Scientist: The target is an ArsR family transcriptional regulator: MSARMHLSSAQDAHPRPPGDSDAYARAAEVLALLGDRTRLILLKRLAGGEADVSTLTRASGAARPAVSQHLARLRLAGVVSTRKDGRRVVYSLPEGPVRRVVDEALRLTDR

The starting design is an 89-residue minibinder: SAEELLKEYAKENYNVIKEIFVEKGVDEEKIKEGFELLLADAEERIEDKVEEAGSDEEEVARELLEGEYSLDAIVETLKKIFEEELESQ

Structure prediction before any mutation:
Amino acid sequence: MSARMHLSSAQDAHPRPPGDSDAYARAAEVLALLGDRTRLILLKRLAGGEADVSTLTRASGAARPAVSQHLARLRLAGVVSTRKDGRRVVYSLPEGPVRRVVDEALRLTDR
Amino acid sequence: SAEELLKEYAKENYNVIKEIFVEKGVDEEKIKEGFELLLADAEERIEDKVEEAGSDEEEVARELLEGEYSLDAIVETLKKIFEEELESQ
């Protein structure tokens, strides 16, 4: 393999598909993230509409520092979205598979 | 003002936080976003306390930055947030 960068360039033209072998790893990471009681409560509340941290704290019954940490974990994992409303961060859960996973997980234990 | 205190705090402490977590293998863009989310939370807490109790904005800011949002507390919080990346080392 002594080809110069030009051949490497041609090989580099096939980007590593996002989520190829990593799709299972990313899914496992998301599922592990959803495997927390408080985070499920927050996600279920967000499925009903966007909310700021104060609203989510009240909905969860957990302490605000814990709620903020859970929301940051969800945001940095790409599970929820944020927008600024003045100085407040408003969280939202996009329509899509995470909502369905949360709903089905809750349905599995439905009494 | 609380905004000036938070900006000064961020300027003084971000590089230390970045060095800690880059050394641990955390992506720098995630470190920055995580730190910014925590500071935004502190700013919201200050607003809430001022609105609820009529508290002095600057005094509340200093109290939070010496407690729940101190450098040590932020580092511990970010460790929890990045638990997955830290464990993959």

Where do they meet?

Colleague: At an arginine-rich site. The target's helices present R64, S68, Q69, A72, R73, R75 and L76, while a loop and strand add R87, R88 and V89. The binder covers them mainly with helices 2 and 4. Every structure and binding effect here is computed rather than measured.

Scientist: I only have budget for variants expected to improve binding. Does T77S in the binder qualify?

Colleague: It qualifies; predicted binding goes up. On helix 4, threonine rests against target Q69. Serine keeps that contact and adds a hydrogen bond, perhaps fitting more easily without the methyl branch. This becomes the reference, the best design so far, on which further substitutions are made.

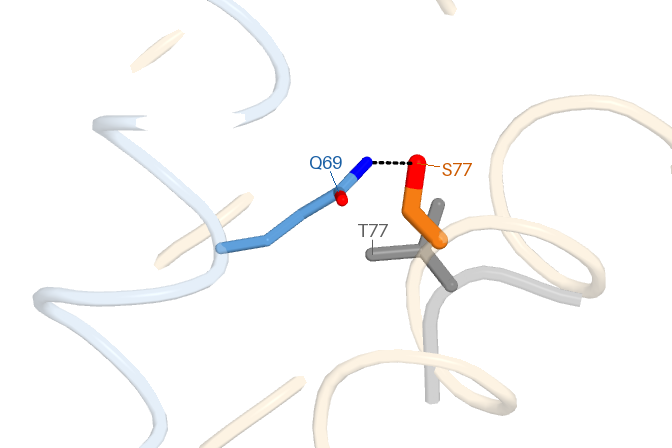
T77S beside target Q69, with the old side chain gray, the new one orange and the target's residues blue. Dashes in these pictures mark polar contacts in a single prediction; the text counts only contacts that most of the models share.

Scientist: Does E36I+L38Q weaken or strengthen the association?

Colleague: Neither, by prediction. Both lie on helix 2. Position 36 makes no lasting target contact either way, and Q38 only grazes target S68, which leucine does not engage. Contacts shift elsewhere without net benefit, so the reference stays.

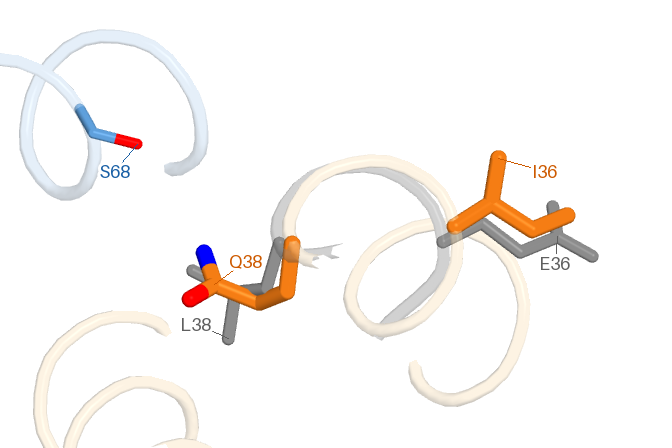
E36I+L38Q, shown with target S68.

Scientist: In what direction, if any, would K30G+I81M move binding?

Colleague: Sharply downward, in the model. In the reference, K30 on helix 2 brushes target L76, and I81 on helix 4 sits against target Q69 and A72. The variant cannot be placed reliably. Glycine may loosen the helix, or methionine may fit poorly; this trial cannot separate them.

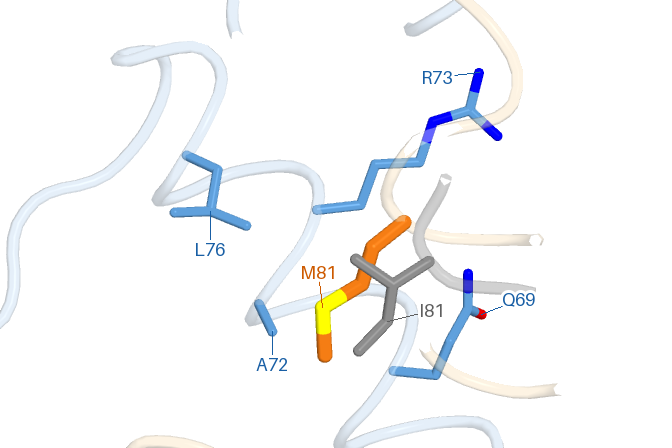
I81M among target Q69, A72, R73 and L76.

Scientist: Does L37M+E44W qualify for my budget?

Colleague: It doesn't; predicted binding falls steeply. On helix 2, L37 lies against target A72 and R75, while E44 forms salt bridges with target R64 and R88, despite the target's acidic D52 nearby. No convincing bound arrangement remains. Tryptophan cannot supply those bridges, though L37M may share the blame.

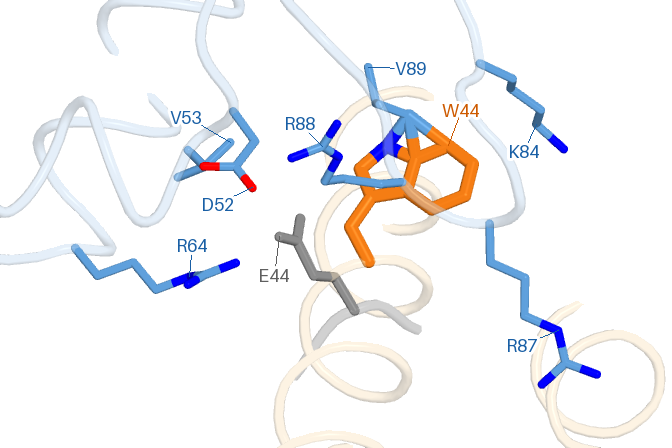
E44W with target residues including D52, R64, R88 and V89.

Scientist: Does E43Q weaken or strengthen the association?

Colleague: It is predicted to do neither. This helix 2 residue loses its salt bridge to target R87 but still touches it. Binder E3 picks up a bridge to that arginine, which may compensate. The reference keeps E43.

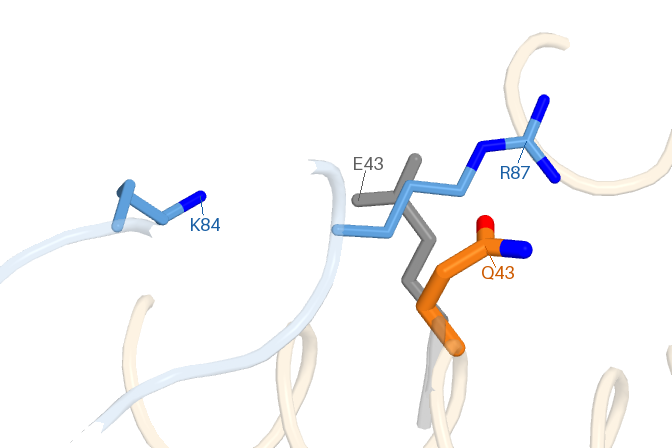
E43Q near target K84 and R87.

Scientist: Which way, if any, would I81G move binding?

Colleague: Far downward, as computed. Glycine removes the side chain that meets target Q69 and A72, and the binder's placement becomes uncertain. Lost packing, a floppier helix 4, or both could be responsible.

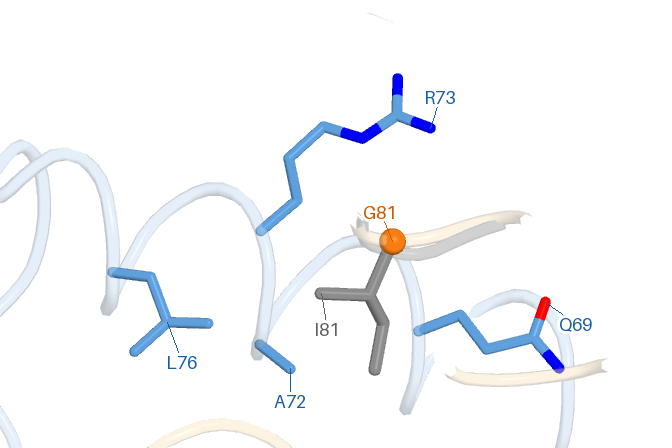
I81G laid onto the earlier design's pose, with target Q69, A72, R73 and L76.

Scientist: Does K30R earn a place in the budget?

Colleague: It doesn't; predicted binding goes down. Where lysine only skims target L76, arginine presses against it and hydrogen bonds to its backbone. Those added contacts don't explain the decline, and K30 stays.

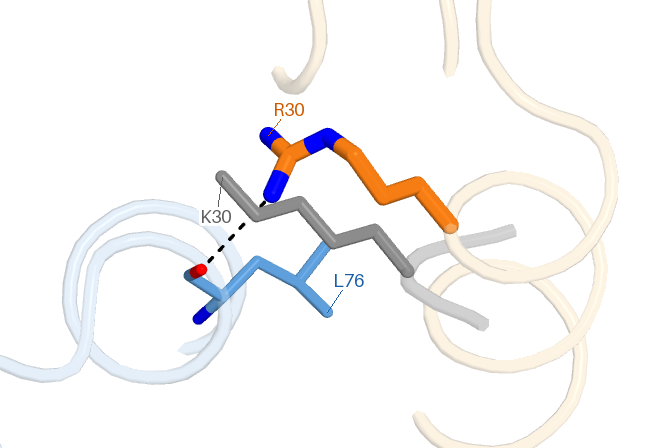
K30R beside target L76.

Scientist: Does L37V+E43Q weaken or strengthen the association?

Colleague: It weakens it greatly in the prediction, leaving no trustworthy complex. Since E43Q alone is neutral, L37V is the likely cause. Valine is shorter and less comfortable in a helix, so it may fail to reach target A72 and R75 as leucine does.

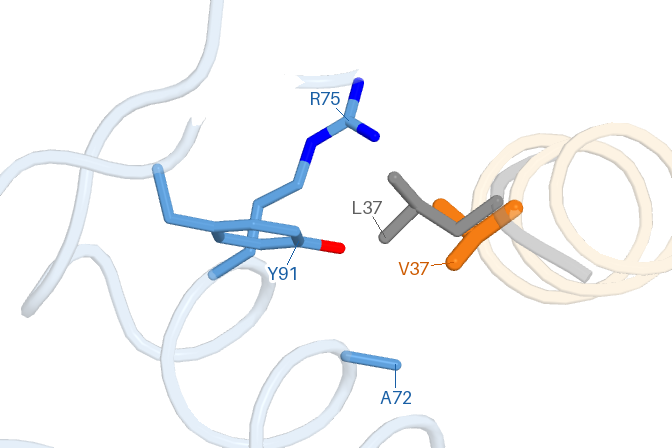
L37V with target A72, R75 and Y91.

Scientist: In what direction, if any, would D41F+K80S move binding?

Colleague: Steeply downward, by prediction. D41 on helix 2 forms a salt bridge with target R64. K80 on helix 4 leans on target Q69 and has a backbone hydrogen bond to target R73. The variant finds no dependable position. Trading an acid for a bulky ring could explain that, but so could shortening the lysine.

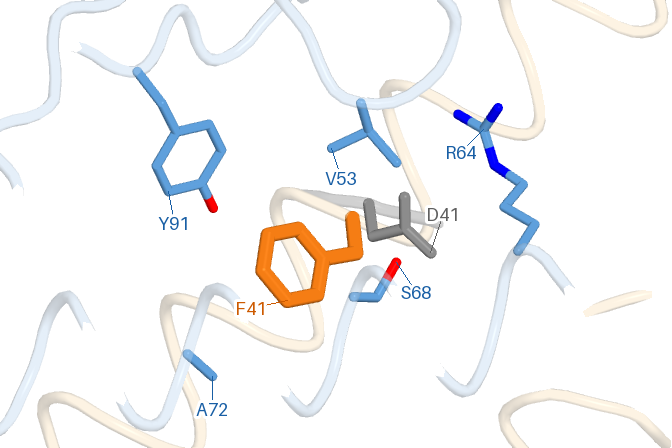
D41F among target V53, R64, S68, A72 and Y91.

Scientist: Would S77V qualify as an improvement?

Colleague: It wouldn't; modelled binding goes down. Valine still touches target Q69 but has no hydroxyl for the hydrogen bond. Binder I81 also loses contact with Q69, and binder E83 loses its salt bridge to target R73, suggesting that helix 4 sits differently.

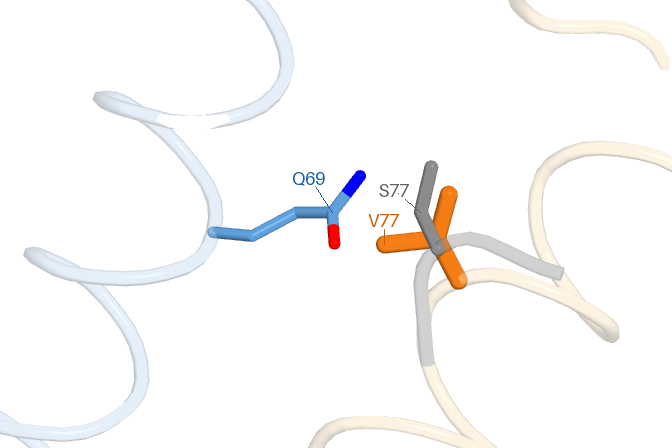
S77V beside target Q69.

Scientist: Does R45Y+S88A weaken or strengthen the association?

Colleague: It is predicted to strengthen it. On helix 2, R45 puts a positive charge against target R64; tyrosine keeps the contact without that repulsion. Binder D41 gains packing against target V53 and S68, and binder E68 against target P65. Position 88 on helix 4 has no stable target contact either way. Both substitutions enter the reference.

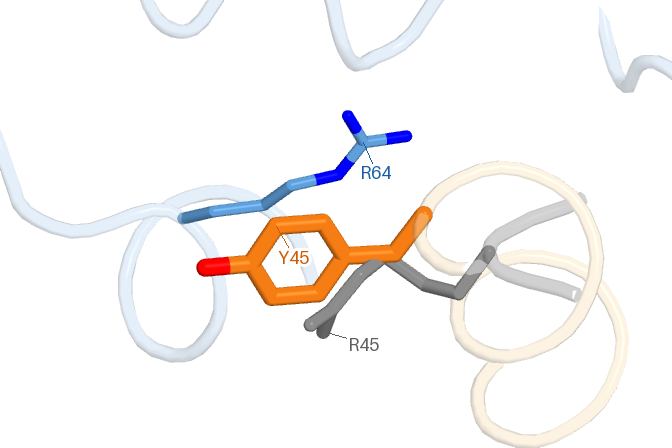
R45Y beside target R64.

Scientist: Where, if anywhere, would L37K take binding?

Colleague: Far downward, the model says, with no reliable docking. Lysine puts a positive charge where leucine meets target A72 and R75, probably an unwelcome one so near an arginine. Since the uncharged valine and methionine variants also fare badly, leucine's shape may matter too.

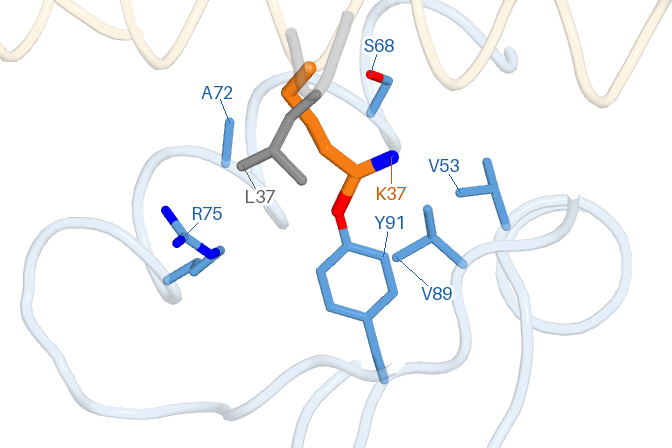
L37K with target residues including A72, R75 and Y91.

Scientist: Does the reversal Y45R qualify for my budget?

Colleague: It doesn't; predicted binding drops. The like charge returns beside target R64, and the contacts of binder D41 with target V53 and binder E68 with target P65 disappear. Because binder A88 is still present, this trial isolates the benefit of tyrosine, which stays.

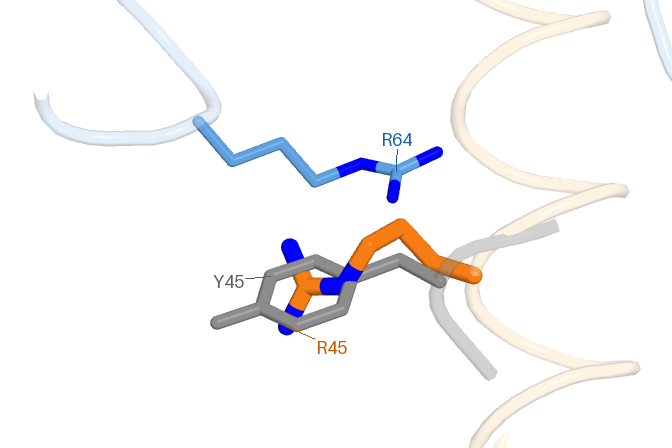
Y45R beside target R64.

Scientist: Does A2V+I31V weaken or strengthen the association?

Colleague: Neither, as modelled. These positions, on helices 1 and 2, have no persistent contact with the target before or after. The reference is unchanged.

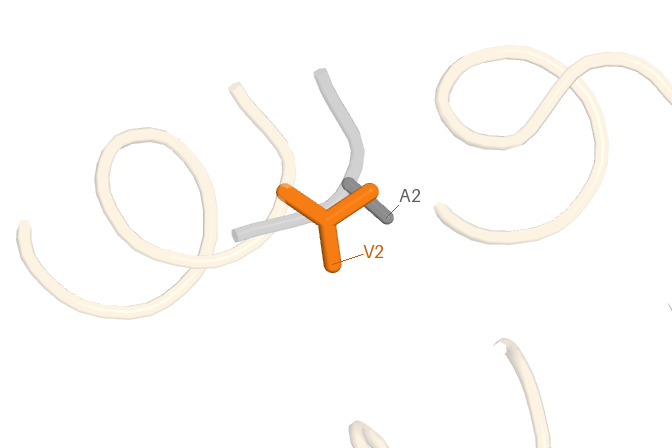
A2V, with no target residue close enough to draw.

Scientist: In what direction, if any, would S77T move binding now?

Colleague: Sharply downward, by prediction. Both residues touch target Q69, but with threonine, binder I81 loses Q69 and binder D41 loses target V53. Serine shows no hydrogen bond in this reference, so that bond cannot be the whole story. Threonine and valine both branch next to the backbone, which suggests crowding.

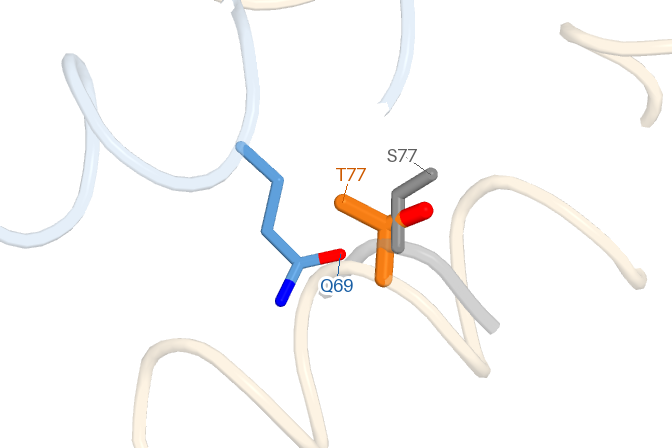
S77T beside target Q69.

Scientist: Does K79R+E84P make the budget?

Colleague: It does; predicted binding goes up. Both are on helix 4, where position 79 holds no target contact either way. Binder E84 only grazes target E29, A32 and R73, whereas proline settles against R73. Proline often disrupts helices but may be tolerated this near the chain's end, and removing an acid near E29 may help. Neither substitution is tried alone, and both are carried forward.

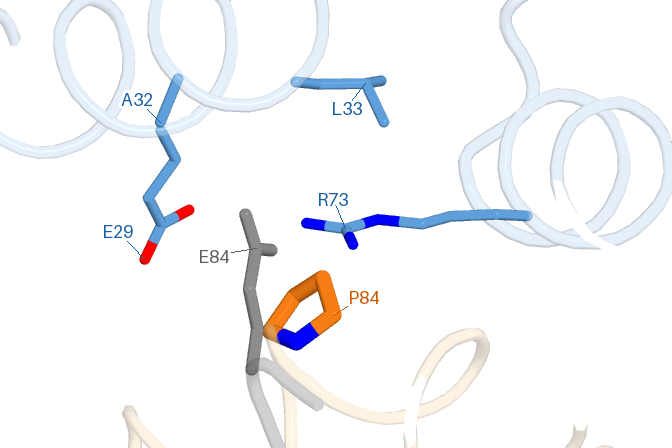
E84P with target E29, A32, L33 and R73.

Scientist: Which design comes out best overall?

Colleague: The one with R45Y+T77S+K79R+E84P+S88A, which has a confidently modelled interface and is predicted to bind far better than the start: SAEELLKEYAKENYNVIKEIFVEKGVDEEKIKEGFELLLADAEEYIEDKVEEAGSDEEEVARELLEGEYSLDAIVESLRKIFEPELEAQ

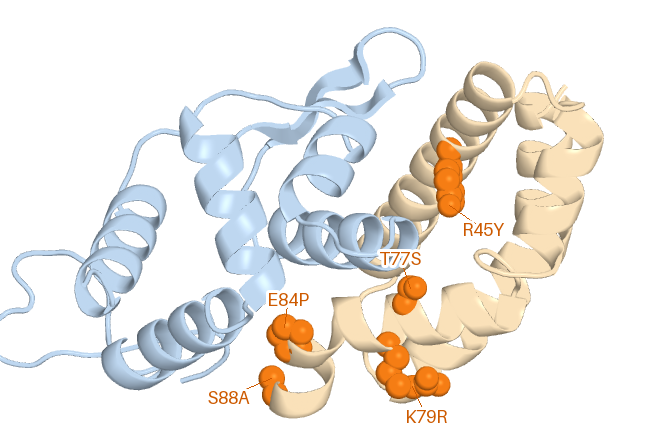
The final complex, with the target pale blue, the binder pale orange and side chains that differ from the start as orange spheres.

Scientist: So what does this target want from a binder?

Colleague: The predictions favor acids facing its arginines, alongside closely fitted packing. Binder D41, E44 and D48 pair with target R64, and the latter two also with R88. Binder E33 pairs with target R75, and E83 with target R73. Binder E3, E43 and E47 share target R87, where E43's charge appears dispensable.

For packing, they favor leucine at binder position 37 against target A72 and R75, and isoleucine at 81 against target Q69, A72 and R73. Position 77 does best with small, unbranched serine beside target Q69, and 45 with neutral tyrosine beside target R64. Proline at 84 looks useful, though the evidence comes paired with K79R.

They argue against positive charge at binder positions 37 and 45, shortening 37 or 81, branching at 77, and arginine at 30. Bulky aromatics in place of D41 or E44 also look risky, although each is tried only with another substitution. An extra contact does not by itself guarantee better predicted binding.